# Fitting a nanobody to a SUKH-4 family immunity protein

A surface that mixes hydrophobic and charged side chains poses a double problem: a binder must cover the former closely without leaving the latter buried and unpaired. The SUKH-4 family immunity protein of Streptomyces niveus presents such a site, largely helical, where aromatic and aliphatic residues lie beside arginines and carboxylates. Nothing described here was measured; all structures and outcomes are computed predictions.

Target sequence: MRSRWDRDIESFVFCLAEFRKLRDAKTEDSDNETLIHSFRTAVSAFDPTPLADEDSDWNLMLDEIIDGLW

Starting nanobody sequence: QVQLVESGGGLVQVGGSLRLSCVVSGSVILIAFIGWYRQAPGKRREMVADIFYDGDPFYAGSVKGRFTISRDNAKKTSYLQMNNVKPEDTGVYYCRLFSPRSYWGQGTQVTVSS

A model of the two together, with the target as the first chain:
Amino acid sequence: MRSRWDRDIESFVFCLAEFRKLRDAKTEDSDNETLIHSFRTAVSAFDPTPLADEDSDWNLMLDEIIDGLW
Amino acid sequence: QVQLVESGGGLVQVGGSLRLSCVVSGSVILIAFIGWYRQAPGKRREMVADIFYDGDPFYAGSVKGRFTISRDNAKKTSYLQMNNVKPEDTGVYYCRLFSPRSYWGQGTQVTVSS
Repeated sequence: MRSRWDRDIESFVFCLAEFRKLRDAKTEDSDNETLIHSFRTAVSAFDPTPLADEDSDWNLMLDEIIDGLW
Repeated sequence: QVQLVESGGGLVQVGGSLRLSCVVSGSVILIAFIGWYRQAPGKRREMVADIFYDGDPFYAGSVKGRFTISRDNAKKTSYLQMNNVKPEDTGVYYCRLFSPRSYWGQGTQVTVSS
């Protein structure tokens, strides 16, 4: 059984990899809602914990992207 | 505990160059990525560039080819080299650390004069 620290790190690395995919897919014409949906779907399938809290730093950053600050 | 300090801002002439630095201090387990943002008076804060832990950069279209972002992981520092600056580059420049908590610096003013 892996430690809680190991699982938390694995989830963070997975989220970071999925976020890089989202970042790299953004263009002036990209559909941010679709990109965010893909990110949420992949992350939740791997580990739903990072996105469970609406005020998590991940969710806040996704909100910034929706609001056009990226 | 975690602090980000930007430096290097100031007055620069159109077409000139300026180098900004962002130093991260405090206990941070992983610096996942560092980003630079700017805010002009009366406008929303916008992303300028970011760089992942492995040195993979991304640029806003408005600065691509003119700005270069880099990082030195040993010094926990990011640099933003601004070349061929334009009046629209005027604003307060902020660095942001994501780890996964977001931390922001206090900002450094860049003013482009003709």

Residues are numbered sequentially along each chain, not by an antibody scheme. Every mutation was in the nanobody, and each variant was compared with its parent, the best design up to that point.

## The hydrophobic face and its edges

The first variant changed alanine 32 to valine in CDR1 and proline 57 to phenylalanine in CDR2. Ala32 had rested on target Phe12 and Leu16, while Pro57 had only grazed target Arg23. The predicted effect on binding was a reduction. No reliable pose emerged, so any explanation is tentative, but a branched side chain may have been too bulky at position 32.

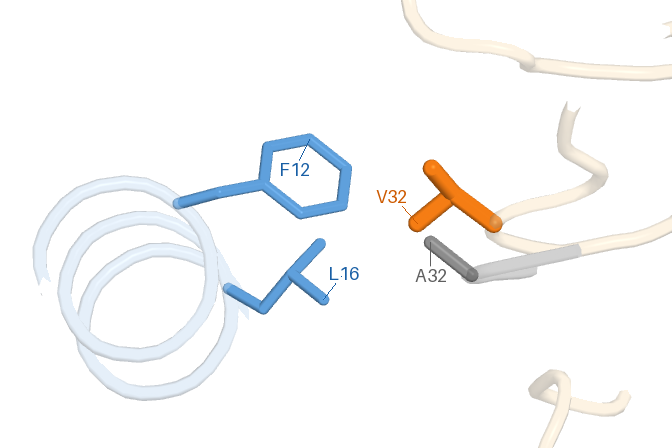
Alanine 32 to valine beside target Phe12 and Leu16, with the old side chain gray, the new one orange and target residues blue. These views use one predicted model apiece and draw its polar contacts as dashes; only those that persist from model to model count as bonds in the text.

In CDR3, the next variant changed serine 99 to threonine and proline 100 to glycine. Ser99 had brushed target Phe12, and Pro100 had packed against it. Predicted binding improved, and this variant became the parent. Thr99 still only brushed Phe12, and Gly100 lay lightly against target Phe12 and Asp57. These sparse contacts did not explain the gain.

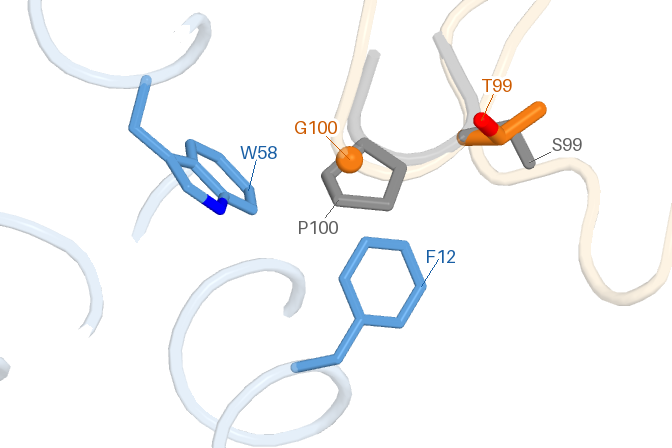
Serine 99 to threonine and proline 100 to glycine, with target Phe12 and Trp58.

Aspartate 54 to tyrosine was then paired with phenylalanine 98 to leucine. Asp54, in CDR2, had formed a salt bridge with target Arg20, and Phe98, in CDR3, had lain against target Trp58 and Met61. If these mutations were made, binding would probably be severely compromised. Leu98 kept both partners, but Tyr54 hardly reached Arg20, making the lost charge pair a plausible cause.

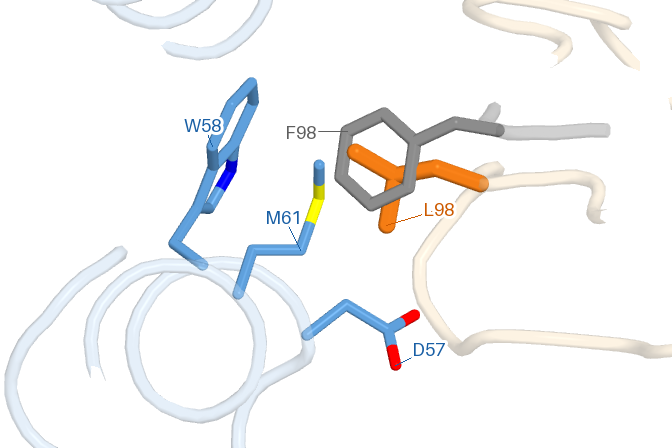
Phenylalanine 98 to leucine, with target Asp57, Trp58 and Met61.

Another variant combined phenylalanine 58 to aspartate, in CDR2, with glycine 100 to tryptophan. Phe58 had packed against target Arg23, while Gly100 had skimmed target Phe12 and Asp57. Modelled binding was weaker than the parent's. Trp100 spread across target Trp5, Asp8, Ile9 and Phe12, and Asp58 touched Arg23 without forming a salt bridge. The added surface may not have repaid the loss of a ring at position 58.

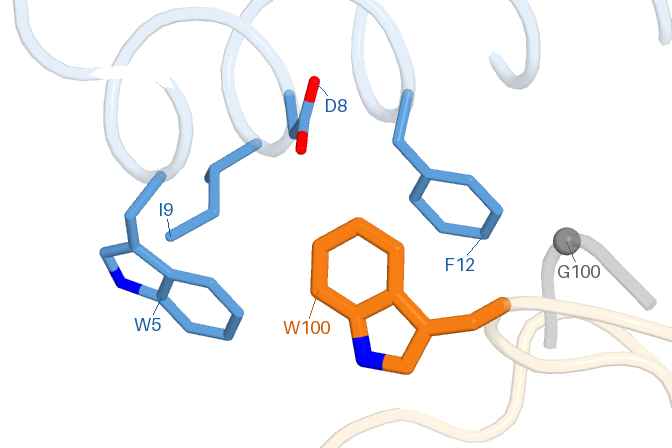
Glycine 100 to tryptophan, with target Trp5, Asp8, Ile9 and Phe12.

## CDR3 and the acidic patch

Proline 57 to alanine came next, with arginine 101 to aspartate. Pro57 had lain at the fringe of target Arg23, and Arg101 had packed against target Asp57. This variant was expected to bind much more weakly than the parent. Ala57 remained marginal, whereas Asp101 placed a negative charge near the target's Asp57, suggesting repulsion.

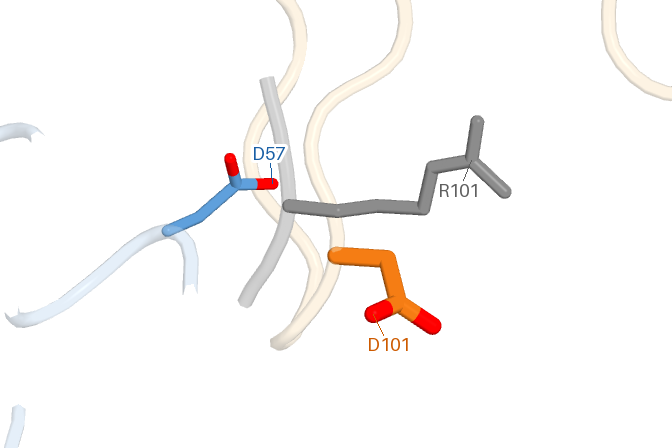
Arginine 101 to aspartate, with target Asp57.

The following variant changed phenylalanine 98 to tryptophan and serine 102 to aspartate. Phe98 had contacted target Trp58 and Met61, and Ser102 had just reached target Asp57. Together, the mutations gave a sharply lower predicted affinity. Trp98 added contact with Asp57, and Asp102 made a backbone hydrogen bond to it but sat near target Glu64. Like charges, an oversized ring or both could have been responsible.

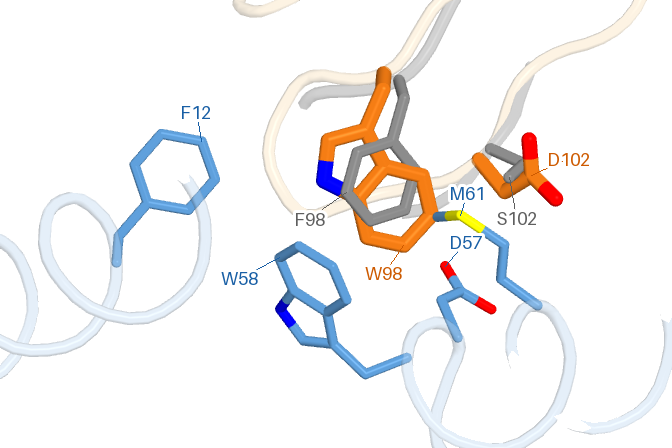
Phenylalanine 98 to tryptophan and serine 102 to aspartate, with target Phe12, Asp57, Trp58 and Met61.

## Contacts across the three loops

Leucine 30 to methionine, in CDR1, was combined with proline 57 to glutamate. Leu30 had packed on target Phe12, and Pro57 had grazed target Arg23. Against the parent, the computed effect was a loss of binding strength. Met30 reached target Ile9 as well as Phe12, but Glu57 found no steady partner. Framework residues Tyr37 and Arg44 lost their packing on target Trp70 and Leu69, respectively, perhaps reflecting a subtle change in fit.

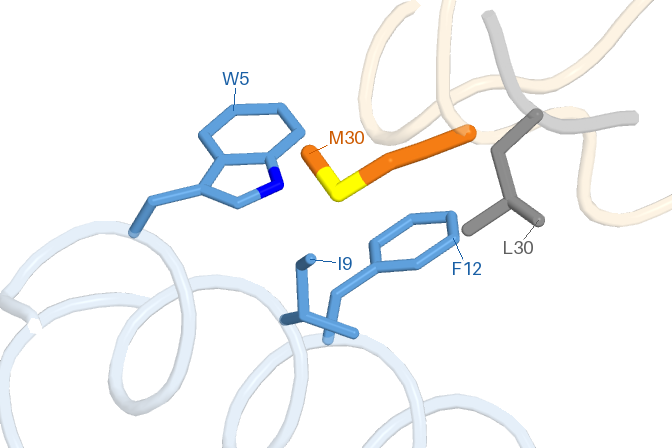
Leucine 30 to methionine, with target Trp5, Ile9 and Phe12.

Within CDR2, one variant changed aspartate 50 to arginine and phenylalanine 52 to tyrosine. Asp50 had formed a salt bridge with target Arg23, and Phe52 had covered target Leu16, Arg20 and Arg23. Predicted binding worsened greatly, and the complex could not be modelled with confidence. Setting one arginine against another was a likely cause, although the new hydroxyl may have contributed.

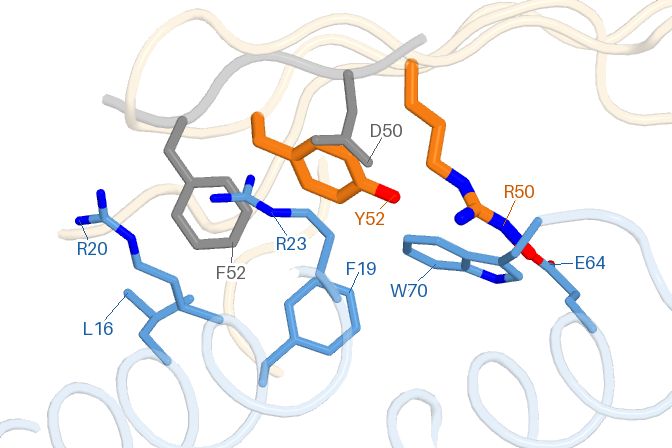
Aspartate 50 to arginine and phenylalanine 52 to tyrosine, with target Leu16, Phe19, Arg20, Arg23, Glu64 and Trp70.

Phenylalanine 98 to leucine was tried again, now with arginine 101 to lysine. Phe98 had rested on target Trp58 and Met61, and Arg101 on target Asp57. With these mutations, binding would probably be impaired. Leu98 kept its partners and added target Phe12, but Lys101 scarcely met Asp57. The penalty was milder than when Leu98 accompanied Tyr54, which supported a role for the Asp54 salt bridge.

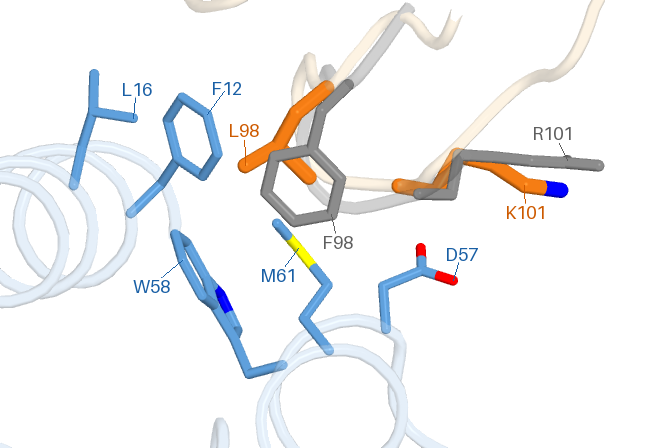
Phenylalanine 98 to leucine and arginine 101 to lysine, with target Phe12, Leu16, Asp57, Trp58 and Met61.

A further variant joined proline 57 to arginine with phenylalanine 98 to glutamine. Pro57 had made slight contact with target Arg23, while Phe98 had packed on target Trp58 and Met61. Its modelled binding fell below the parent's. Arg57 made no lasting contact, and the binder's Asp56 lost its salt bridge to Arg23. Gln98 retained only Met61, as might be expected of a polar amide replacing a ring in a hydrophobic patch.

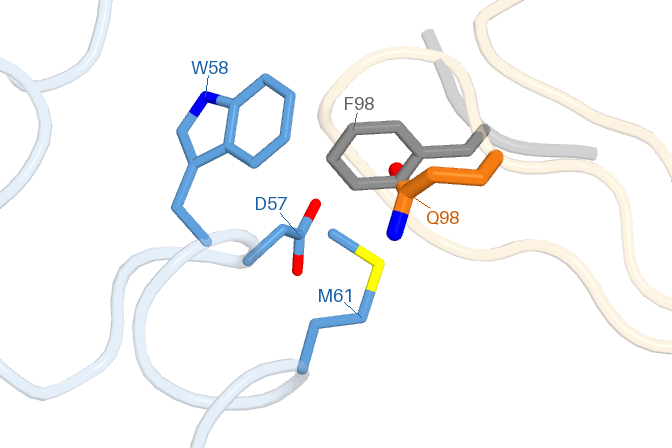
Phenylalanine 98 to glutamine, with target Asp57, Trp58 and Met61.

Alanine 32 to glycine was next paired with glycine 100 to proline, the starting residue. Ala32 had packed on target Leu16, and Gly100 had lightly touched target Phe12 and Asp57. This variant was expected to bind more strongly, and it became the parent. Pro100 packed on Phe12, as did the binder's Ile31 and Phe98, while Leu30 withdrew. The binder's Ser102 gained a hydrogen bond to Asp57. Gly32 itself made little contact, but losing the methyl group may have let its neighbors settle closer, and proline may have stiffened CDR3.

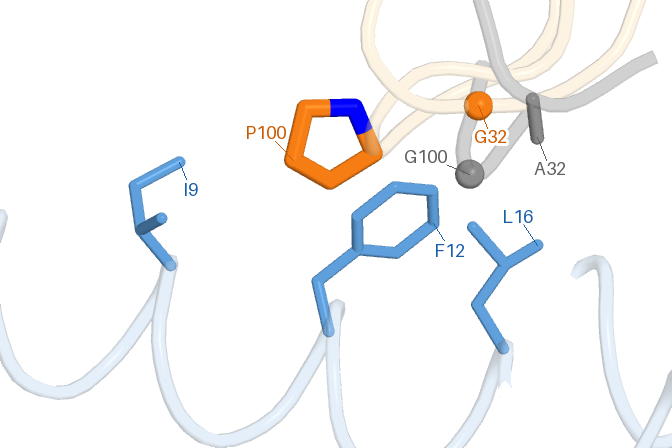
Alanine 32 to glycine and glycine 100 to proline, with target Ile9, Phe12 and Leu16.

## CDR2 and the arginine pair

The next mutations were leucine 30 to isoleucine and phenylalanine 52 to tryptophan. Leu30 now had no steady partner, whereas Phe52 lay over target Leu16, Arg20 and Arg23. The pair lowered predicted affinity substantially. Ile30 remained unengaged. Trp52 added target Phe19, but the binder's Phe33 lost target Phe19 and Met61, and its Asp56 lost a backbone hydrogen bond to Arg23. The larger ring may have displaced its neighbors.

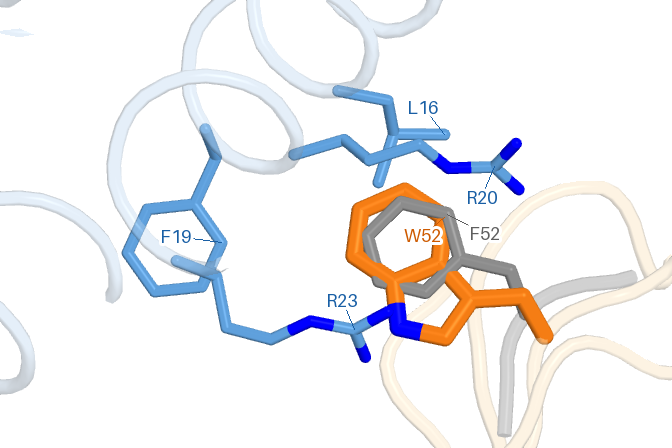
Phenylalanine 52 to tryptophan, with target Leu16, Phe19, Arg20 and Arg23.

Leucine 30 to isoleucine was also tested with phenylalanine 58 to tyrosine. Leu30 had been unengaged, and Phe58 had packed on target Arg23. The predicted effect was neutral, and the parent was retained. Tyr58 preserved the ring's contact with Arg23, and Ile30 again found no partner. Its apparent harmlessness pointed to Trp52 as the liability in the preceding variant.

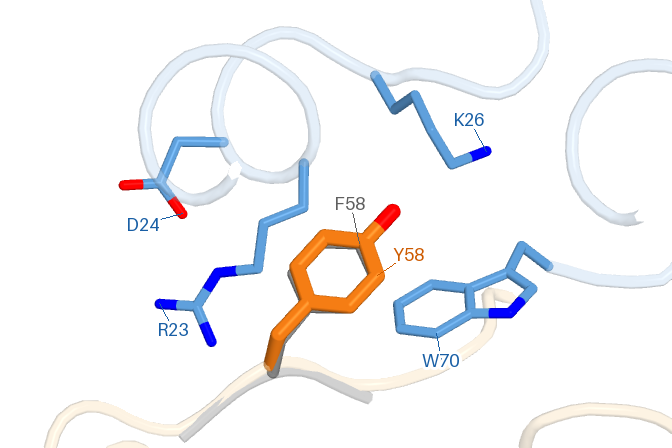
Phenylalanine 58 to tyrosine, with target Arg23, Asp24, Lys26 and Trp70.

Phenylalanine 52 to tryptophan then returned alongside aspartate 56 to valine. Phe52 had covered target Leu16, Arg20 and Arg23. Asp56 had formed salt bridges with both arginines and a backbone hydrogen bond to Arg23, but lay near target Asp24. Modelled binding improved, and both mutations were carried forward. Trp52 again reached target Phe19, this time without displacing the binder's Phe33 from it, and Val56 and Phe58 packed on Arg20. Valine may have relieved repulsion from Asp24 and better accommodated the indole, although it was never tested alone.

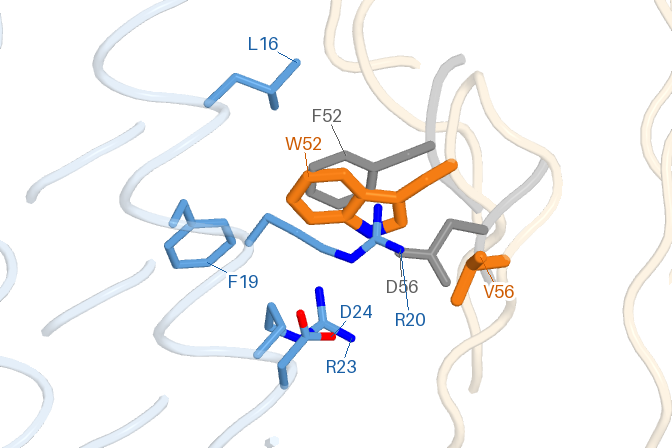
Phenylalanine 52 to tryptophan and aspartate 56 to valine, with target Leu16, Phe19, Arg20, Arg23 and Asp24.

## The two ends of the site

From this parent, one variant changed phenylalanine 58 to isoleucine and serine 102 to glycine. Phe58 had packed on target Arg20 and Arg23, and Ser102 had hydrogen-bonded to target Asp57. These mutations would probably weaken binding severely. Ile58 touched Arg23 and target Trp70 but not Arg20, and Gly102 lost the hydrogen bonds. Either loss could have been costly.

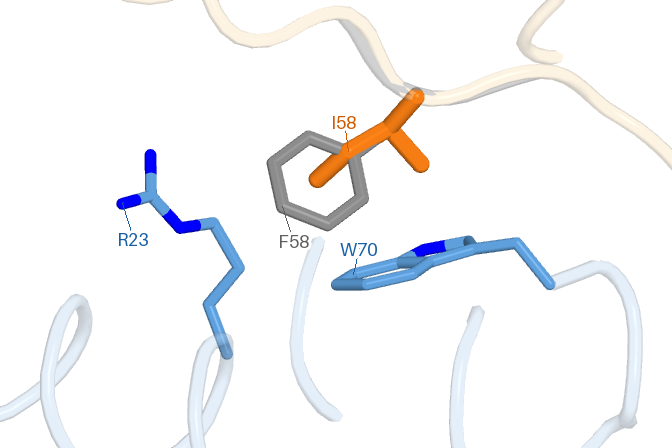
Phenylalanine 58 to isoleucine, with target Arg23 and Trp70 and the old binder superimposed on the new pose.

Aspartate 50 to glycine was combined with phenylalanine 58 to leucine. Asp50 had paired with target Arg23, while Phe58 had contacted both target arginines. Computed binding was far weaker than the parent's. The pose shifted, Gly50 had no stable contact, and Leu58 packed on target Trp70 instead. Removing two partners of Arg23 at once probably loosened the anchoring of CDR2.

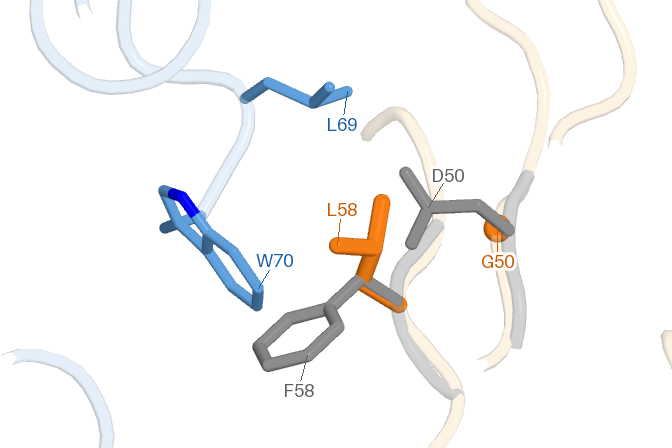
Aspartate 50 to glycine and phenylalanine 58 to leucine, with target Leu69 and Trp70 and the old binder superimposed on the new pose.

Another variant changed phenylalanine 58 to glutamate and phenylalanine 98 to tyrosine. Phe58 had lain against the target's arginine pair, and Phe98 among target Phe12, Asp57, Trp58 and Met61. It was expected to bind much more weakly. With no dependable pose, the cause was uncertain, but glutamate removed a flat packing surface and tyrosine brought a hydroxyl to a largely hydrophobic site.

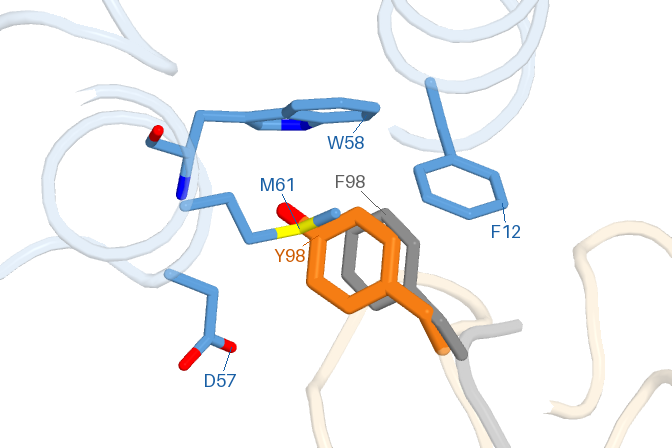
Phenylalanine 98 to tyrosine, with target Phe12, Asp57, Trp58 and Met61.

Isoleucine 31 to proline, in CDR1, was paired with serine 102 to asparagine. Ile31 had packed on target Phe12, and Ser102 had hydrogen-bonded to target Asp57. The resulting predicted affinity was reduced. Asn102 kept those bonds and added target Met61, but Pro31 only brushed target Phe12 and Leu16. The binder's Arg96 also switched its salt bridge from target Asp57 to Glu64. Poorer CDR1 packing was a plausible cause.

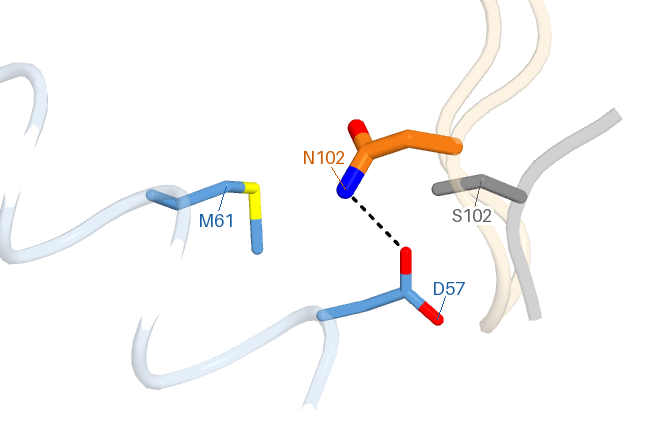
Serine 102 to asparagine, with target Asp57 and Met61.

## What the target asks of a binder

The best design was the variant that introduced Trp52 and Val56 together. It also carried Gly32 and Thr99, with Pro100 restored. Its interface was modelled with confidence, and it was predicted to bind far better than the starting nanobody.

Final nanobody sequence: QVQLVESGGGLVQVGGSLRLSCVVSGSVILIGFIGWYRQAPGKRREMVADIWYDGVPFYAGSVKGRFTISRDNAKKTSYLQMNNVKPEDTGVYYCRLFTPRSYWGQGTQVTVSS

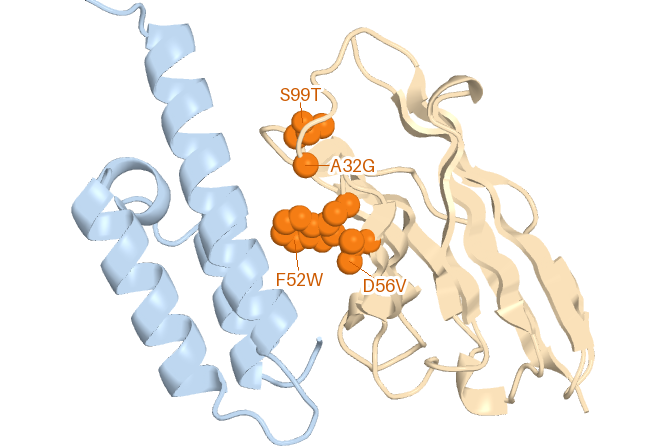
The final complex, with the target pale blue, the binder pale orange and side chains that differ from the start shown as orange spheres.

Because mutations came in pairs, individual preferences remain inferences. On the hydrophobic face, the predictions favor Ile31, Phe98 and Pro100 around target Phe12, Phe33 against target Leu16 and Phe19, and a minimal residue at binder position 32. Phe98 also covers target Trp58 and Met61, and no variant replacing it matched its parent.

At target Arg20 and Arg23, the predictions favor the carboxylates of Asp54 and Asp50, an aromatic ring at position 58, and Trp52 when accompanied by Val56. Near target Asp57, they favor Arg96 and Arg101, with hydrogen bonding from Ser102. Framework residues Tyr37, Arg44, Glu46 and Met47 complete the modelled interface along target Asp67, Leu69 and Trp70.

The predictions argue against acidic residues at binder positions 101 and 102, a positive charge at 50, nonaromatic residues at 58 and replacing Pro57. They also caution against adding bulk merely to make more contacts, since several variants that reached new target residues were predicted to bind less well.